# Mutating a minibinder against a 2Fe-2S domain protein

The target was a 2Fe-2S iron-sulfur cluster binding domain-containing protein from Corynebacterium.

Target sequence: MTNSIPDDNSAGDDPADDSAATPSDAKPSTAHVFMEDTEEDIEWPAGKRLLYAMLDAGLDAPYGCTEGECGACQCVVEPHDNATTHMVHNNVLDEYDIADDMTLACQTVSDTPGGKFDVSYDF

Starting minibinder: QRQQRRQQRRQRRRQHYKKSPIPLARALYNAAYTRELLRQYPGSKSLRNIYEDNLDRYLILAQQ

Structure prediction before any mutation:
């Protein structure tokens, strides 16, 4: 049995800087989602749209176009502390909606590594 | 408590809709789109809230 180990078997991680690197190196956020009869915490990875974080967690979040054009994914997102979010694209909500903590879940990304947010559809 | 917050938020949103810069045709489209989704998922309270909010905006803008 040839179990010999070459001298260069040390833990040199050579390809860590590939182009597939994403903001996922940042600490994921947490969303506390209030859904009809339930509430639960879900992981919200850095760079992931809130809608997909909810769907990946098995929640029945509403959506339509997923392009920021229809409003079917509208929800309220209230950040804890000074956490923030942004929408990638928004052709639905005006400045008054945004000031009232409305967002389009299909376009919403957390700006805050390790941020905590409450998400609801009670509006 | 949640019901009271929901009603307060809805009242605030209705006040703002009188000043909304969204074109009337867009408000109608948004209401119609979400109505069709609600028809497909009639038990969805989330979609009902979204549709009712879109309808409110359309009706308020149409009365201008």
């Amino acid at each position: 049995m040839t179990n010999s180990i070459p001298d260069d078997n040390s833990a040199g991680d050579d390809p860590a800087d590939d182009s597939a690197a994403t903001p996922s190196d940042a600490k994921p956020s947490t969303a506390h989602v209030f859904m009809e009869d339930t509430e639960e915490d879900i992981e919200w990875p850095a760079g992931k749209r809130l809608l997909y974080a909810m769907l990946d967690a098995g929640l029945d979040a509403p959506y339509g176009c997923t392009e920021g054009e229809c409003g079917a994914c509208q929800c309220v997102v209230e950040p804890h502390d000074n956490a923030t979010t942004h929408m990638v694209h928004n052709n639905v909500l005006d400045e008054y909606d945004i000031a009232d903590d409305m967002t389009l879940a299909c376009q919403t990304v957390s700006d805050t590594p390790g941020g905590k947010f409450d998400v609801s559809y009670d509006f | 408590q949640r019901q009271q917050r929901r009603q307060q938020r809805r009242q605030r949103r209705r006040q703002h809709y009188k000043k909304s810069p969204i074109p009337l045709a867009r408000a109608l489209y948004n209401a119609a789109y979400t109505r069709e989704l609600l028809r497909q998922y009639p038990g969805s309270k989330s979609l009902r809230n979204i549709y009712e909010d879109n309808l409110d905006r359309y009706l308020i803008l149409a009365q201008q």

All structures and binding outcomes here were computed, and none was measured.

## 1. L47Y

Binder L47, in helix 3, rested against target P62. With tyrosine there, predicted affinity was essentially unchanged, and the starting design remained the current lead. Y47 kept the P62 contact and added a hydrogen bond to the target Y63 backbone, suggesting room for a ring but little benefit from it.

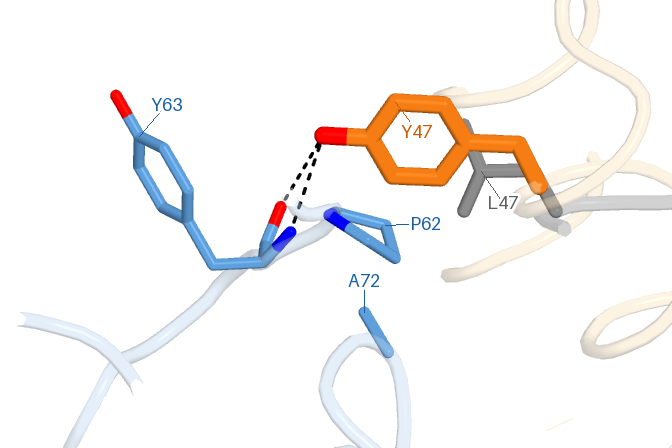
L47Y near target P62, Y63 and A72, with the old side chain gray, the new one orange and target residues blue. Only one of the repeated predictions is pictured each time, with dashes for its possible hydrogen bonds; the text counts only contacts that most of the models share.

## 2. R26Y

In helix 2, binder R26 formed a salt bridge and a backbone hydrogen bond with target E69. Tyrosine left predicted affinity about level and was not kept. Y26 found no stable partner, while binder K45 gained a salt bridge to target D37. The E69 contacts may have been dispensable, or their loss offset.

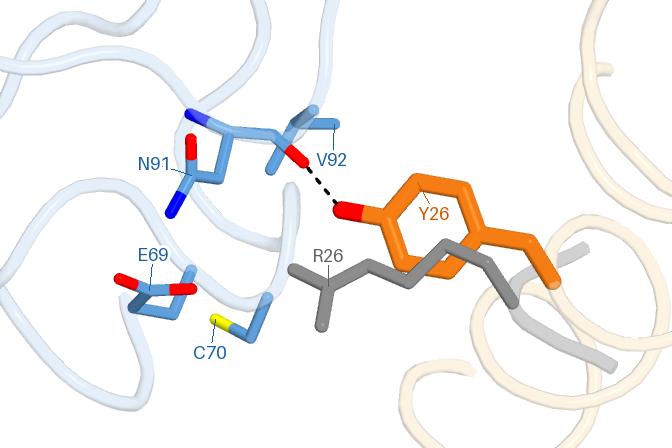
R26Y beside target E69, C70, N91 and V92.

## 3. R57Y

Binder R57, in helix 3, made salt bridges with target D94 and D97. Predicted affinity fell with tyrosine, and the variant was dropped. Its pose was too uncertain to assign contacts, though losing a positive charge beside two carboxylates was a plausible cause.

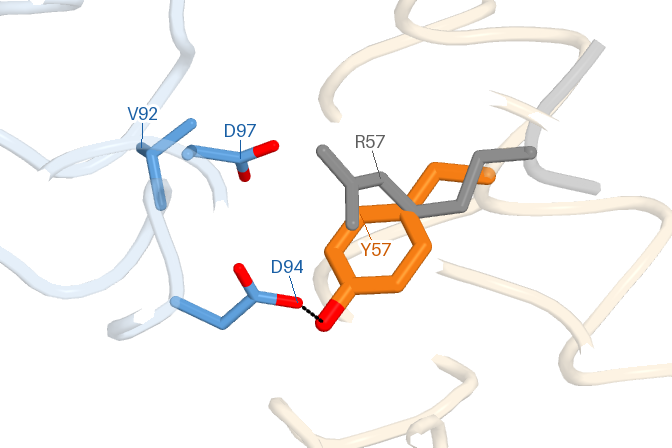
R57Y with target V92, D94 and D97.

## 4. N30Q

Binder N30, in helix 2, only grazed target E69, C70 and V92. With glutamine, predicted affinity rose sharply, and this variant became the current lead.

Q30 hydrogen-bonded to the backbones of target E69 and N91 and lay against C70 and V92. One extra methylene probably let the amide span both loops. Binder R13 also gained a hydrogen bond to target Q74 and binder R26 settled against target N91, although R26 lost its backbone bond and binder R57 both salt bridges.

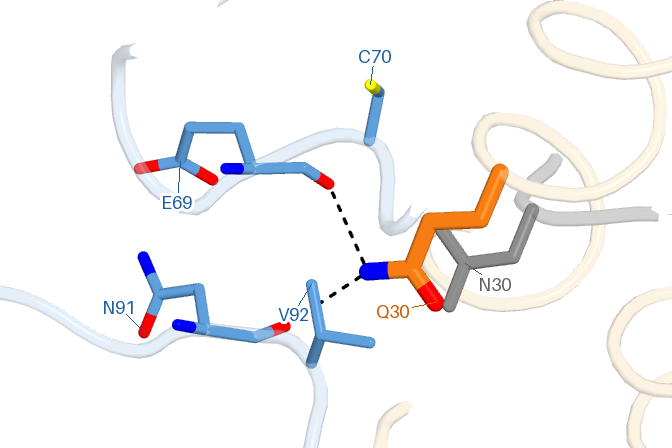
N30Q among target E69, C70, N91 and V92.

## 5. R9M+R57Q

Binder R9, in helix 1, formed salt bridges with target E78 and D100, touched V76 and F123, and bonded to the D100 and D122 backbones. Binder R57 now only brushed target V92 and D97. The modelled interface deteriorated severely, and neither mutation was kept.

M9 touched only target M102, and Q57 had no lasting contact. Losing R9's polar network seemed the likelier cause, but the two effects were not separated.

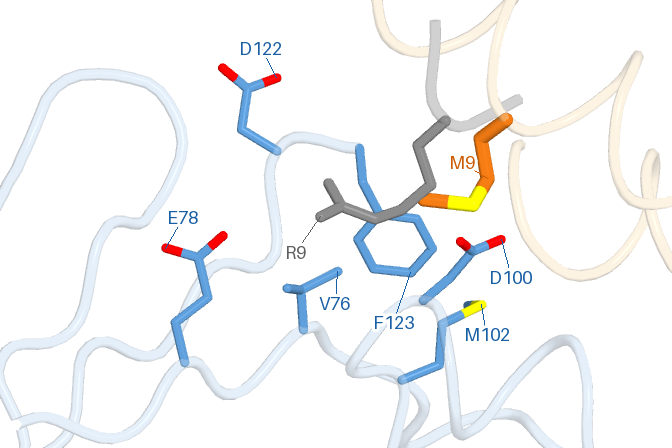
R9M with target V76, E78, D100, M102, D122 and F123.

## 6. S20Y

Binder S20, in the loop after helix 1, made marginal contact with target D94. Predicted affinity was lower with tyrosine, so serine stayed. Y20 leaned on target Y96 and hydrogen-bonded to it, and binder R57 regained its salt bridge to target D94, while binder P21 lost contact with D94. The ring may have disturbed the loop, but the contacts gave no clear explanation.

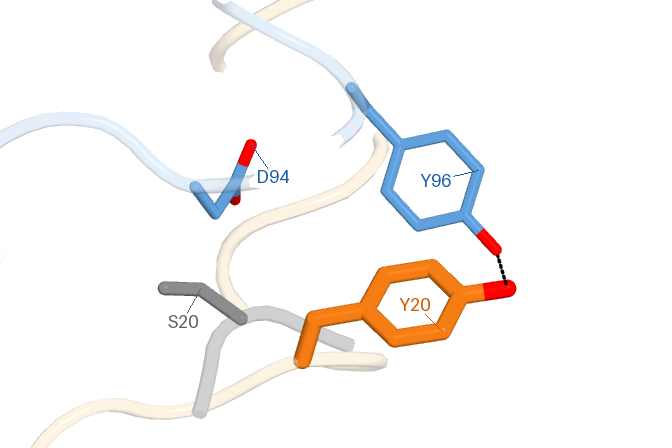
S20Y near target D94 and Y96.

## 7. R2K

Early in helix 1, binder R2 lay against target F34 and D122 and formed a salt bridge with the latter. Predicted affinity fell steeply with lysine, and the current lead stood. K2 scarcely reached D122, and binder N54 lost a hydrogen bond to the target C70 backbone. In this design, charge alone apparently could not replace arginine's broad, flat guanidinium group.

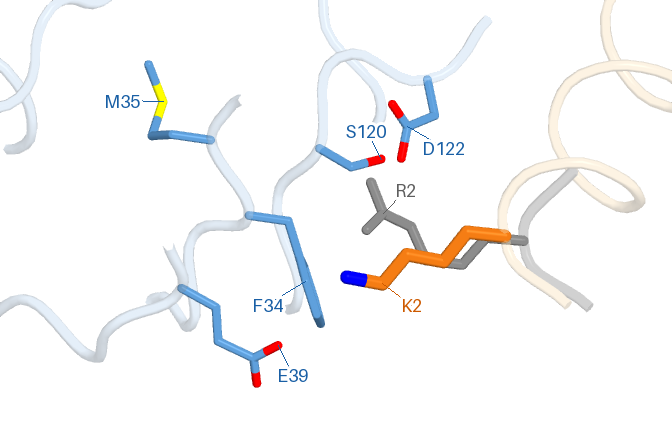
R2K with target F34, S120 and D122.

## 8. D53R

Binder D53, in helix 3, touched target F123. On reversing its charge, the modelled interface improved, and D53R joined N30Q in the current lead.

R53 retained the F123 contact, pressed against and hydrogen-bonded to target Q74, and formed a salt bridge with target D97, as did binder R57. Longer reach and removal of a carboxylate near an acidic surface probably both helped.

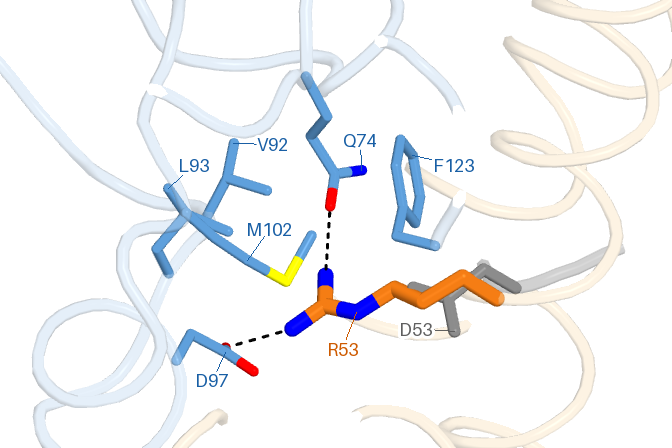
D53R with target Q74, D97, M102 and F123.

## 9. R2P+Y29A

Binder R2 still contacted target F34 and D122, while binder Y29, in helix 2, sat against target C70. The variant had lower predicted affinity and was set aside. Neither P2 nor A29 held a contact, although binder R6 gained a salt bridge to target D122. Either lost side chain could have been responsible.

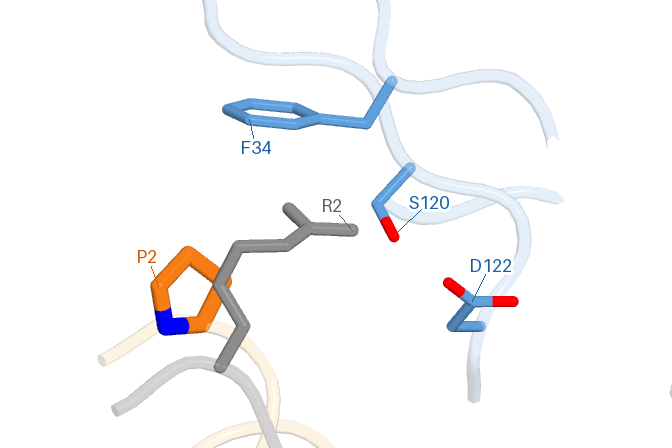
R2P near target F34, S120 and D122.

## 10. Y41Q

Binder Y41, in the loop between helices 2 and 3, had no persistent target contact. Predicted affinity hardly moved with glutamine, and the current lead was retained. Q41 likewise found no partner, consistent with a position outside the interface.

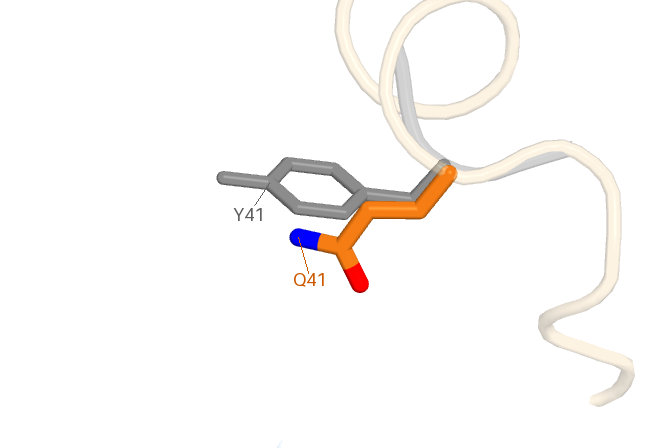
Y41Q, with no target residue near enough to draw.

## 11. L47Q

Binder L47 still lay against target P62. Glutamine gave much lower predicted affinity and was discarded. The pose shifted, with Q47 hydrogen-bonding to target D60 and the A61 backbone. Despite other new contacts, binder Q30 lost its bond to target E69, and binder R26 and T34 left target N91 and A72, respectively. Since tyrosine had been tolerated, this position probably needed a hydrophobic surface against P62.

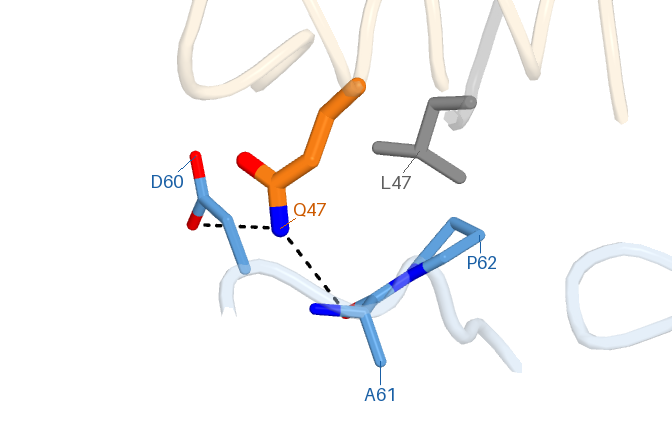
L47Q near target D60, A61 and P62, with the old binder overlaid on the new pose.

## 12. I22R+R53T

Binder loop residue I22 skimmed target V92, while binder R53 engaged target Q74, D97 and F123. The modelled interface deteriorated, and the pair was not carried forward.

R22 gained salt bridges to target D94 and D97 and a bond to the V92 backbone, but T53 kept only F123. The losses at position 53 may have outweighed those gains, though neither mutation was tested alone.

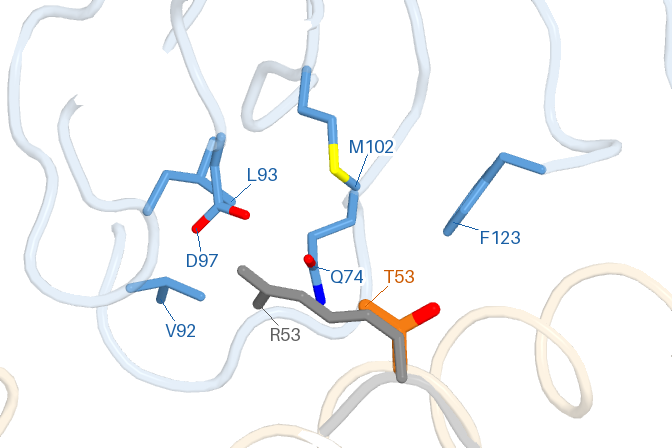
R53T with target Q74, D97, M102 and F123.

## 13. R53H+L61I

Binder R53 linked target Q74, D97 and F123, whereas binder L61, late in helix 3, had no regular partner. Predicted affinity was higher with both mutations, making this the current lead.

H53 nestled against target M102 and F123, and I61 made no stable contact. Binder R6 and R9 gained salt bridges to target D122 and D100, respectively, while binder R2 and R57 lost theirs. A ring may have suited the nonpolar patch, but its contribution could not be separated from that of L61I.

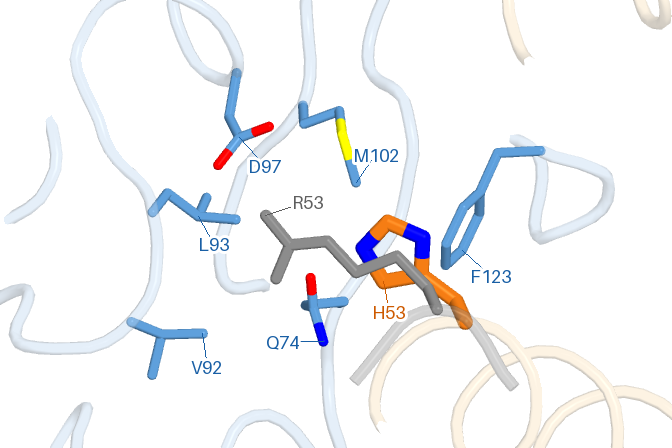
R53H beside target Q74, D97, M102 and F123.

## 14. L37T

Binder L37, in helix 2, lightly touched target Y63, G64 and A72. Predicted affinity held roughly steady with threonine, which was not adopted. T37 just reached Y63, and binder Y33 lost a hydrogen bond to the target C65 backbone. These contacts seemed to matter little.

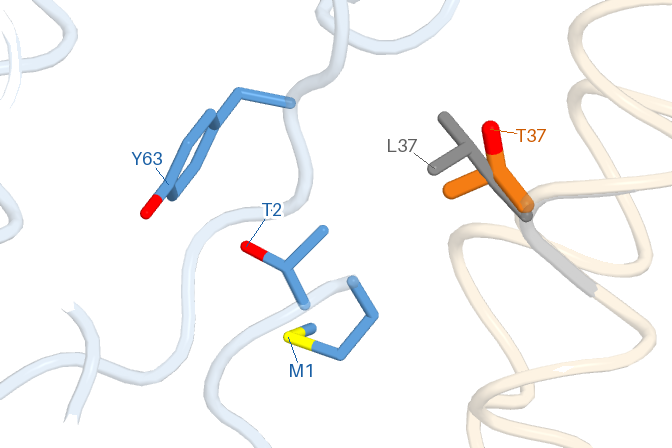
L37T with target M1, T2 and Y63, the old binder overlaid on the new pose.

## 15. R26G+Q30N

Binder R26 rested on target N91, and binder Q30 bridged the target E69 and N91 backbones. Predicted affinity fell substantially, so both residues were retained.

G26 had no lasting contact. N30 still touched target C70 and V92 and bonded to the E69 and C70 backbones, but not to N91. This fitted the earlier advantage of glutamine's length, although glycine could also have destabilized helix 2.

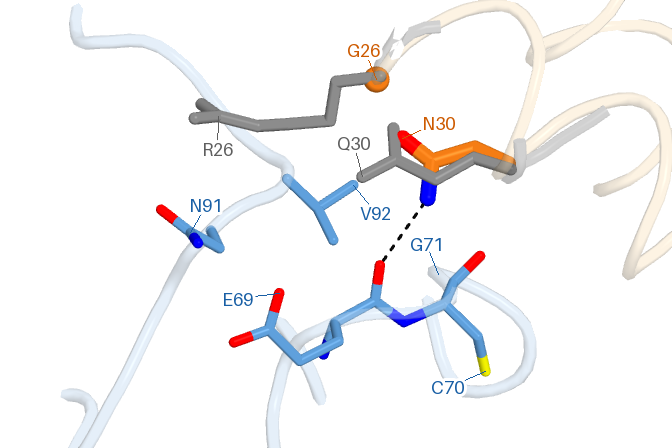
R26G+Q30N with target E69, C70, G71, N91 and V92.

## 16. S44R

Binder S44, in the loop before helix 3, made slight contact with target E36. With arginine the modelled interface deteriorated, and the mutation was left out. R44 formed a salt bridge with target D60, but binder R9 lost one with target D100, and binder H16 switched its hydrogen bond from target D94 to D97. The new pairing may have come at the expense of helix 1.

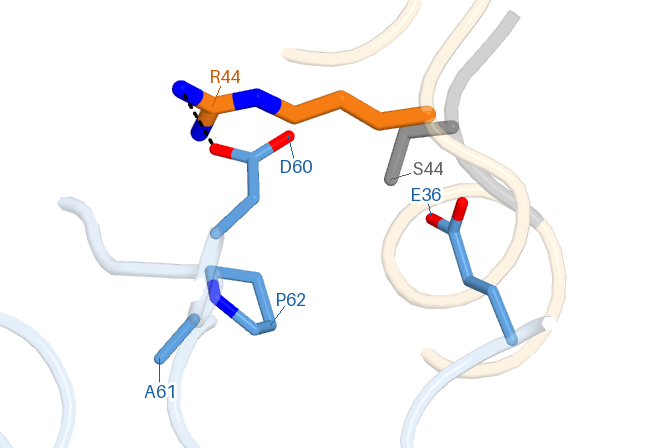
S44R near target E36, D60, A61 and P62.

## The final design and what the predictions favored

Variant 13 was best overall. It carried N30Q+D53H+L61I relative to the start, with far higher predicted affinity and a confidently modelled interface.

Final sequence: QRQQRRQQRRQRRRQHYKKSPIPLARALYQAAYTRELLRQYPGSKSLRNIYEHNLDRYLIIAQQ

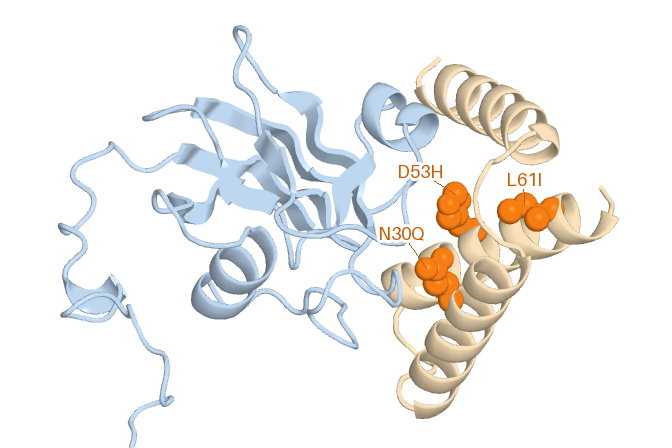
The final complex, with the target pale blue, the binder pale orange and side chains differing from the start as orange spheres.

The predictions most clearly favored glutamine at binder position 30, long enough to bond to the backbones of two target loops. In helix 3, they favored leucine or tyrosine at 47 against target P62. At 53, near target F123, arginine surpassed aspartate, and histidine did better still alongside L61I. Binder I50, never mutated, sat among target P62, A72, Y121 and F123.

Around the target's acidic residues, the predictions favored keeping binder arginines at 2, 57 and probably 9, although their salt bridges varied between designs. They disfavored a shorter amide at 30, glutamine at 47 and tyrosine at 20. Added salt bridges were no guarantee: variants with arginine at binder loop positions 22 or 44 made them, lost established contacts and had lower predicted affinity.